The target was an HMA domain-containing protein from Bacteroidota.

Target sequence: MKTSKFKTNAKCGGCVARIGEKLDKMIPGQQWDIDLTTPERILTVTSDEPDDKIVAAVVDAGYKAEKL

Starting binder: NNESEGERRERIRKIMRLMRAFLRNVERAKEREDKELLKEIFEDFAVEFRKLRVPEEVLNRMARVIEAGEDDVFDQVMRLIREHMRELARQ

Predicted structure:
């Protein structure tokens, strides 16, 4: 299990809701968080999934993610 | 109301997910001691909570605490979030 960070274009609680829905399906019971207090909107994910699958889930929700 | 049991469970899951995200961001605002940021975060999440039919009493209590702006405002808001999450978990 590893922790990865991604810069996102999530802007609001609605963005968190949509991204969270995709992540909860992919990594149920695993930890993720989106920091809305900074311009980078950092998504932090602790999981067993490779980074490219996490990025794909964010894209599927309609947003962008760039591995940091 | 016309909401099925399955729809109700899904709505509660969505509220819980958002309450967890809200709680973490209140913690970050506390770390910065930034009461204006707390207000902005609350107003942003409140839009989503209303769509999910979180009772206005819950949101109004948080709003009053934030407006009062006491030194422990962050802890007061976090307590209200956790209280509502516990109530939802019993449903």
């Amino acid at each position: 299990m590893k922790t990865s960070k991604f810069k996102t274009n999530a802007k609001c609680g609605g963005c968190v809701a949509r991204i969270g829905e995709k992540l909860d399906k992919m990594i149920p019971g695993q930890q993720w968080d989106i920091d809305l207090t900074t311009p980078e909107r950092i998504l932090t994910v602790t999981s067993d999934e490779p980074d490219d699958k996490i990025v794909a889930a964010v894209v599927d929700a309609g947003y962008k993610a760039e591995k940091l | 109301n016309n909401e099925s049991e399955g729809e109700r469970r899904e709505r509660i899951r969505k509220i819980m997910r958002l309450m967890r995200a809200f709680l973490r961001n209140v913690e970050r605002a506390k770390e910065r001691e930034d009461k204006e940021l707390l207000k902005e975060i609350f107003e942003d999440f409140a839009v989503e909570f209303r769509k999910l039919r979180v009772p206005e009493e819950v949101l109004n209590r948080m709003a009053r605490v934030i407006e009062a702006g006491e030194d422990d405002v962050f802890d007061q808001v976090m307590r209200l979030i956790r209280e509502h999450m516990r109530e939802l978990a019993r449903q």

All structures and effects reported here were predicted by a structural model and have not been verified by experiment.

## Candidate 1: position 28

The replacement p.Arg28Tyr removed a helix 1 arginine that formed salt bridges with target Asp33 and Asp35 and lay against Thr37. It was predicted to impair binding severely. The binder could not be placed reliably, possibly because tyrosine offered the aspartates no positive charge.

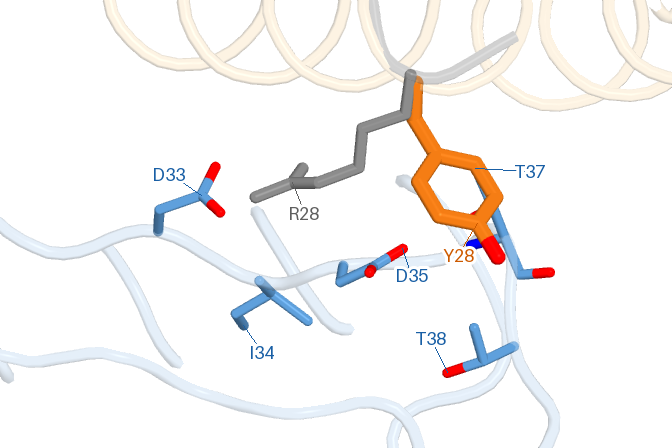
p.Arg28Tyr overlaid on the parent's pose, with the old side chain gray, the new one orange, and target residues including Asp33, Asp35 and Thr37 blue. Each close-up shows one of several predicted models, with close polar atoms joined by dashes; some don't hold up in repeat predictions, and the text doesn't count them.

## Candidate 2: position 28

With p.Arg28Lys, the same aspartate-bridging arginine became lysine. Predicted binding was essentially unchanged, and the parent was retained. Lysine bridged only to target Asp33 but still touched Asp35 and Thr37, suggesting that positive charge mattered more than arginine's shape.

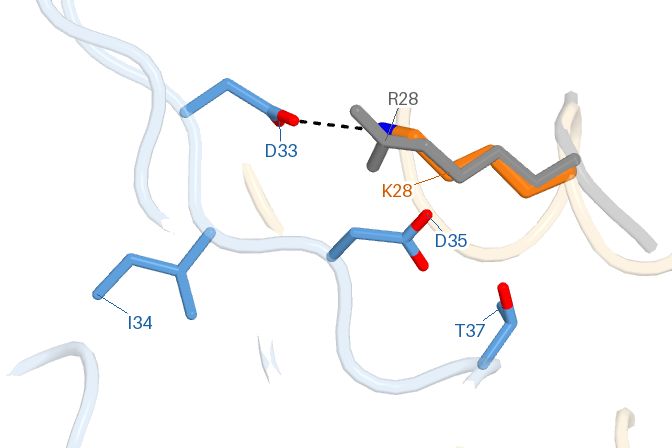
p.Arg28Lys beside target Asp33, Asp35 and Thr37.

## Candidate 3: positions 17 and 25

This candidate combined p.Arg17His and p.Asn25Ile in helix 1. Arg17 had paired with target Asp24 and touched Gly20, Glu21 and Trp32, while Asn25 had hydrogen-bonded to the target backbone at Ile34 and Leu36. The pair was predicted to impair binding greatly, and no dependable complex emerged. Isoleucine's inability to make those hydrogen bonds was a plausible cause, although neither replacement was tested alone.

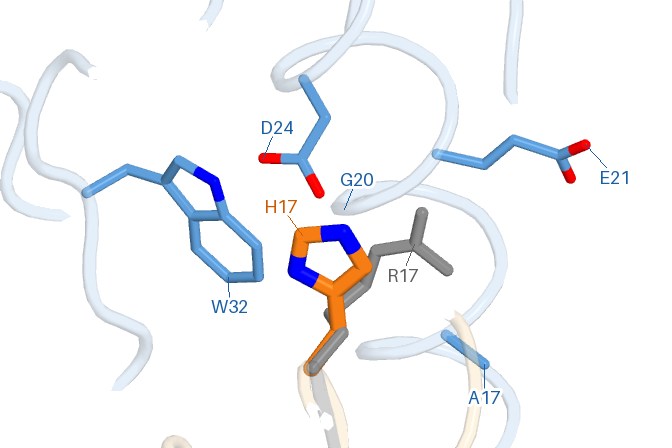
p.Arg17His overlaid on the parent's pose, near target Gly20, Glu21, Asp24 and Trp32.

## Candidate 4: position 44

In helix 2, p.Asp44Ser changed an aspartate that rested against target Cys12. The model predicted a large improvement in binding, and this candidate became the parent. Serine kept that contact and added a hydrogen bond to the backbone of target Gly13, while binder Phe45 reached target Val16. A small, neutral hydroxyl probably fitted here better than a carboxylate.

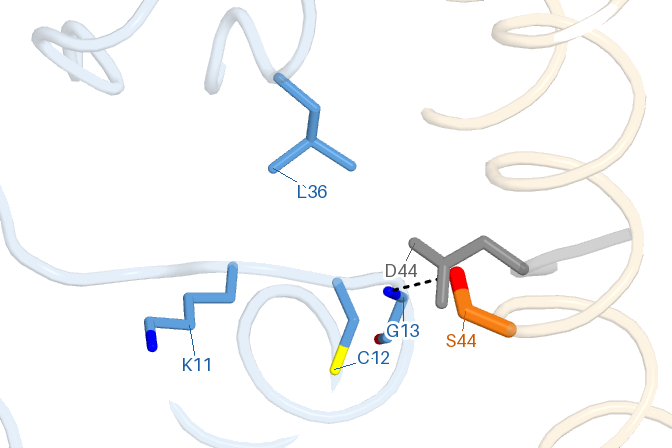
p.Asp44Ser with target Lys11, Cys12, Gly13 and Leu36.

## Candidate 5: position 48

The charge reversal p.Glu48Arg affected a helix 2 glutamate that touched target Gly14 and Ala17 and paired with target Arg18. It was predicted to impair binding and was dropped. Arginine bridged to target Glu21 instead, which apparently did not compensate for leaving Gly14 and Arg18.

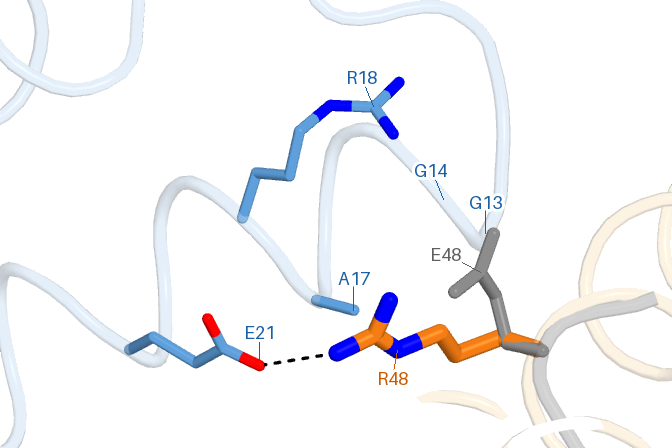
p.Glu48Arg among target Gly14, Ala17, Arg18 and Glu21.

## Candidate 6: position 17

In the parent, binder Arg17 formed a salt bridge with target Asp24, and p.Arg17Met removed its charge. Binding was predicted to improve, so the replacement was carried forward. Methionine settled against target Gly20 and Trp32, and binder Arg13 took over the bridge. The design thus seemed to gain nonpolar contact without leaving Asp24 unpaired.

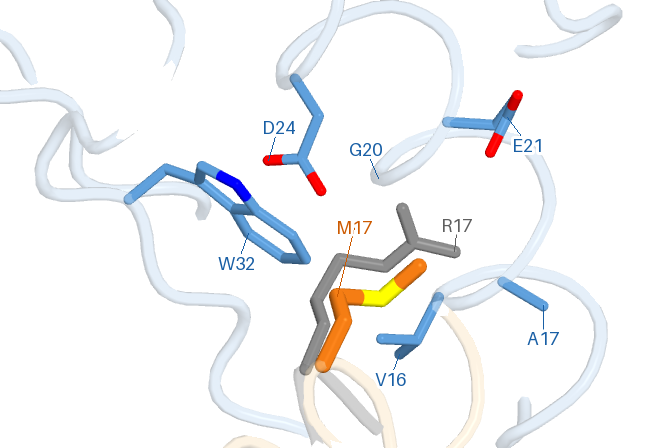
p.Arg17Met near target Gly20, Asp24 and Trp32.

## Candidate 7: position 10

Next, p.Glu10Tyr replaced a helix 1 glutamate that sat near the similarly charged target Glu21. Predicted binding stayed about level, and Glu10 remained. Tyrosine hydrogen-bonded to Glu21, but neither that bond nor the earlier repulsion appeared to count for much.

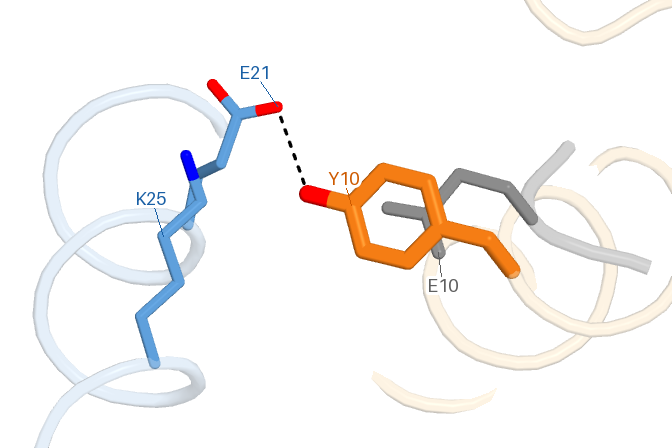
p.Glu10Tyr with target Glu21 and Lys25.

## Candidate 8: positions 44 and 48

Helix 2 received both p.Ser44Leu and p.Glu48Trp. Ser44 had touched target Cys12 and bonded to the Gly13 backbone, and Glu48 had lain against target Gly14 and Ala17. Together they were predicted to impair binding sharply. Leucine met Gly13 without a hydrogen bond, tryptophan kept only Ala17, and binder Phase45's neighbouring contact with Gly13 disappeared. Added bulk may have crowded this glycine-rich surface, though the two effects could not be separated.

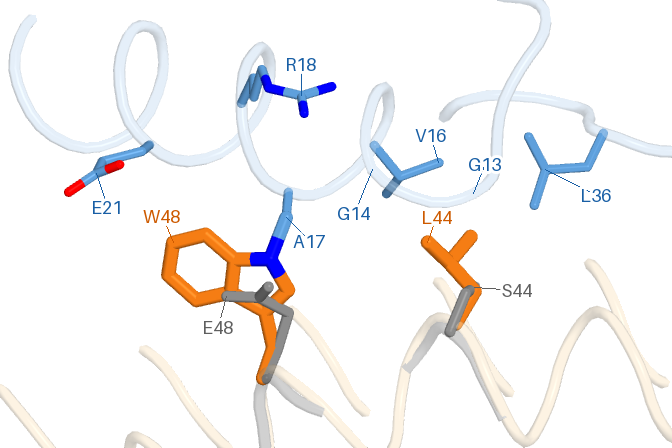
p.Ser44Leu and p.Glu48Trp, with the parent overlaid on the new pose, near target Gly13, Gly14 and Ala17.

## Candidate 9: position 37

The replacement p.Leu37Phe enlarged a helix 2 residue that touched target Thr37. No appreciable change in binding was predicted, so leucine stayed. The ring also reached target Leu36, suggesting spare room but little to gain by filling it.

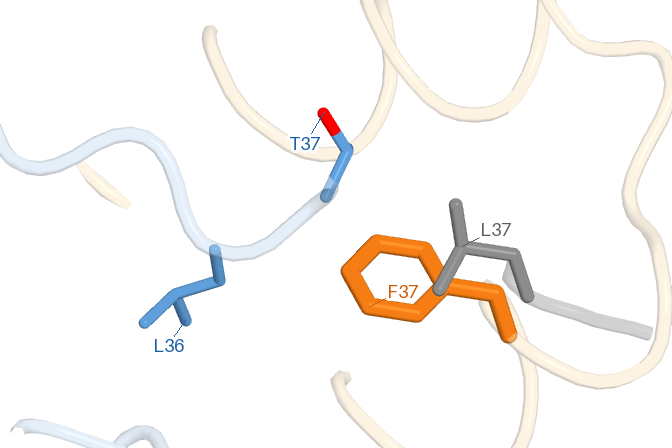
p.Leu37Phe beside target Leu36 and Thr37.

## Candidate 10: position 45

Binder Phe45, in helix 2, nestled among target Gly13, Val16 and Leu36 until p.Phe45Ser removed its ring. This was predicted to impair binding severely. Serine only grazed Gly13, probably leaving an important nonpolar patch uncovered.

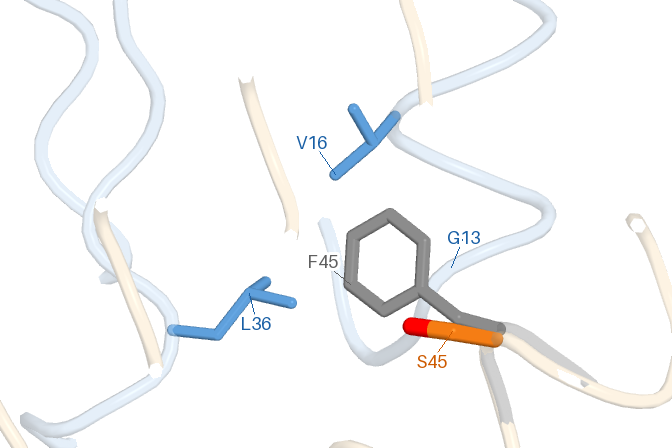
p.Phe45Ser with target Gly13, Val16 and Leu36.

## Candidate 11: position 17

With p.Met17Leu, a branched side chain replaced the methionine lying against target Gly20 and Trp32. The prediction was impaired binding, and methionine was kept. Leucine contacted target Asp24 instead, implying that methionine's reach and flexibility mattered beyond its hydrophobicity.

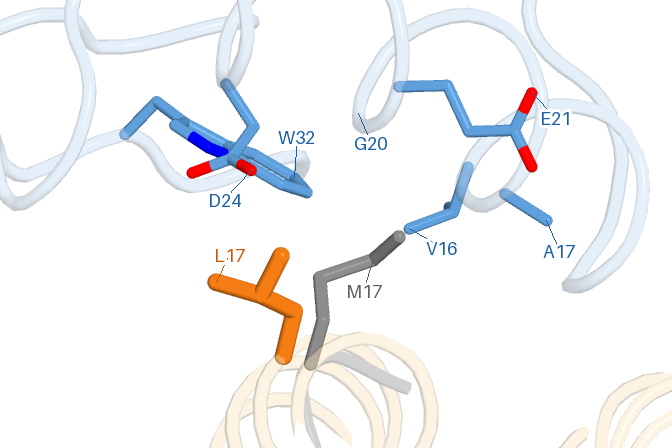
p.Met17Leu near target Gly20, Asp24 and Trp32.

## Candidate 12: positions 21 and 24

Two helix 1 replacements, p.Ala21Val and p.Arg24Asn, came together. Ala21 had scarcely reached target Val16, and Arg24 had formed a salt bridge with target Asp33. The combination was predicted to improve binding and became the parent. Valine contacted target Val16 and Trp32, and asparagine hydrogen-bonded to Asp33. Binder Arg20 and Arg32 also gained bonds to the target backbone at Trp32 and Thr37, respectively. A closer fit was the likely reason, but neither replacement could be credited alone.

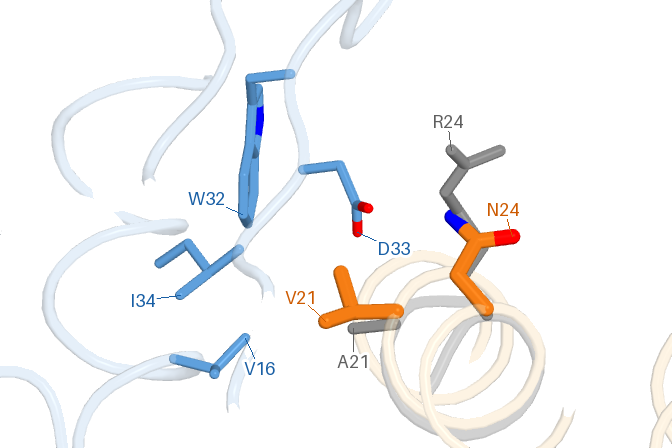
p.Ala21Val and p.Arg24Asn with target Val16, Trp32 and Asp33.

## Candidate 13: position 18

In helix 1, p.Leu18Val shortened a side chain that touched target Val16 and Ala17. Binding was predicted to remain much the same, and the parent stood. Valine kept only Ala17, which binder Met17 now also touched, perhaps offsetting the loss.

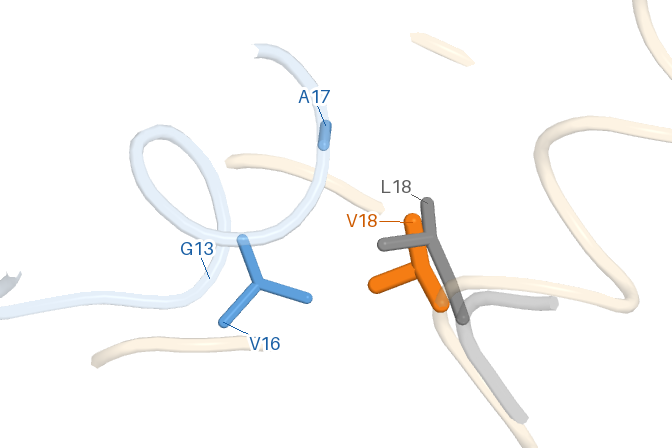
p.Leu18Val beside target Gly13, Val16 and Ala17.

## Candidate 14: positions 18 and 37

The pair p.Leu18Thr and p.Leu37Ser put polar residues in place of leucines, the first touching target Val16 and Ala17 and the second target Thr37. It was predicted to impair binding. Threonine merely brushed target Gly13 and Ala17, and serine made no lasting contact. Lost nonpolar packing at either site, or both, could have been responsible.

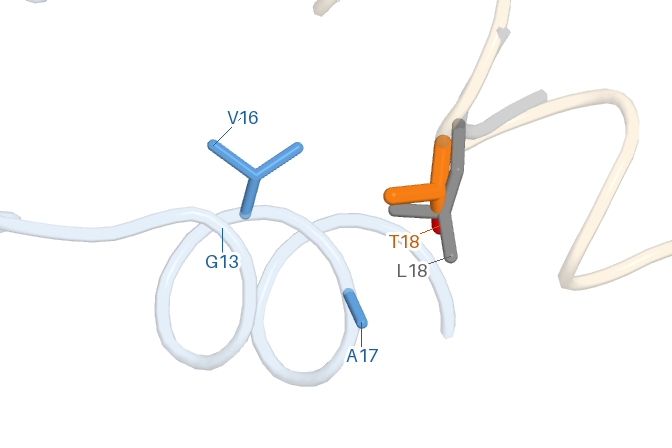
p.Leu18Thr near target Gly13, Val16 and Ala17.

## Candidate 15: positions 32 and 45

Here p.Arg32Ala in helix 1 accompanied p.Phe45Lys in helix 2. Arg32 had bonded to the backbone of target Thr37, and Phe45 had covered target Gly13, Val16 and Leu36. Greatly impaired binding was predicted, with no trustworthy placement of the binder. Given candidate 10, loss of the ring was the likelier cause, although Arg32 was never replaced alone.

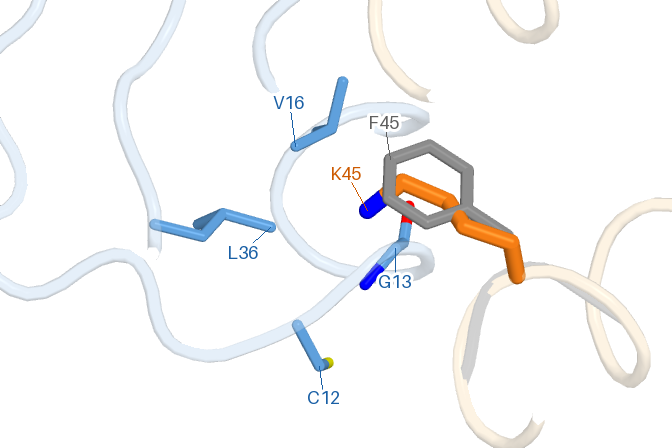
p.Phe45Lys overlaid on the parent's pose, near target Gly13, Val16 and Leu36.

## Candidate 16: position 21

The replacement p.Val21Met lengthened the helix 1 residue that met target Val16 and Trp32. It was predicted to impair binding and was not kept. Methionine retained both contacts and extended to target Asp33, while binder Asn24 lost its packing there, suggesting crowding.

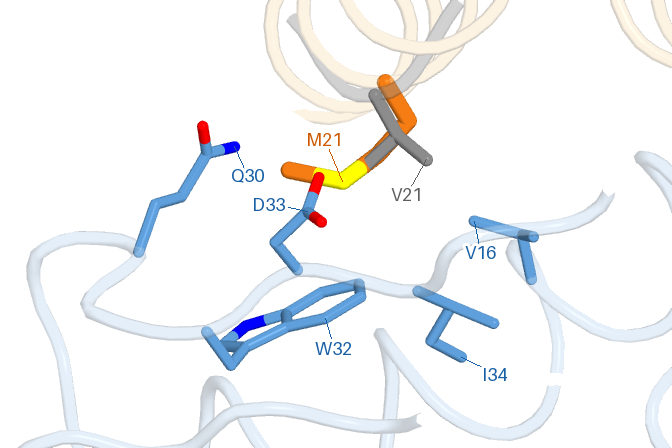
p.Val21Met with target Val16, Trp32 and Asp33.

## What the predictions favored

Candidate 12 was the best overall, carrying p.Arg17Met, p.Ala21Val, p.Arg24Asn and p.Asp44Ser. Its interface was modelled with confidence, and its predicted binding was greatly improved over the starting binder's.

Final binder: NNESEGERRERIRKIMMLMRVFLNNVERAKEREDKELLKEIFESFAVEFRKLRVPEEVLNRMARVIEAGEDDVFDQVMRLIREHMRELARQ

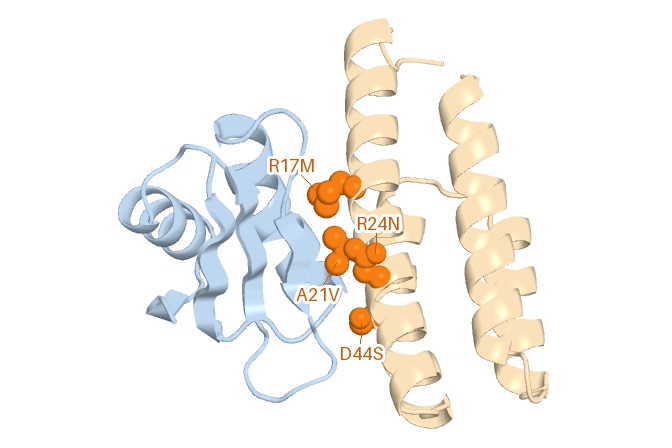
The whole final complex, with the target pale blue, the binder pale orange, and side chains that differ from the start as orange spheres.

The predictions favored a nonpolar center with closely fitted side chains: an aromatic Phe45 over target Gly13, Val16 and Leu36, a flexible Met17 against target Gly20 and Trp32, and a compact Val21 against target Val16 and Trp32. Binder positions 18 and 37 tolerated other hydrophobic residues.

Around that center, they favored a positive residue at binder position 28 facing target Asp33 and Asp35, and a small hydrogen-bonding serine at 44. The best design also used Asn25 to bond to the target backbone, Asn24 to meet target Asp33, and Arg13 to pair with target Asp24, while keeping glutamate at 48.

They argued against tyrosine at binder position 28, a polar residue at 45, leucine at 17, methionine at 21 and arginine at 48. On the evidence of paired replacements only, they also disfavored bulk at 44 and 48, polar residues at 18 and 37, and histidine at 17 with isoleucine at 25.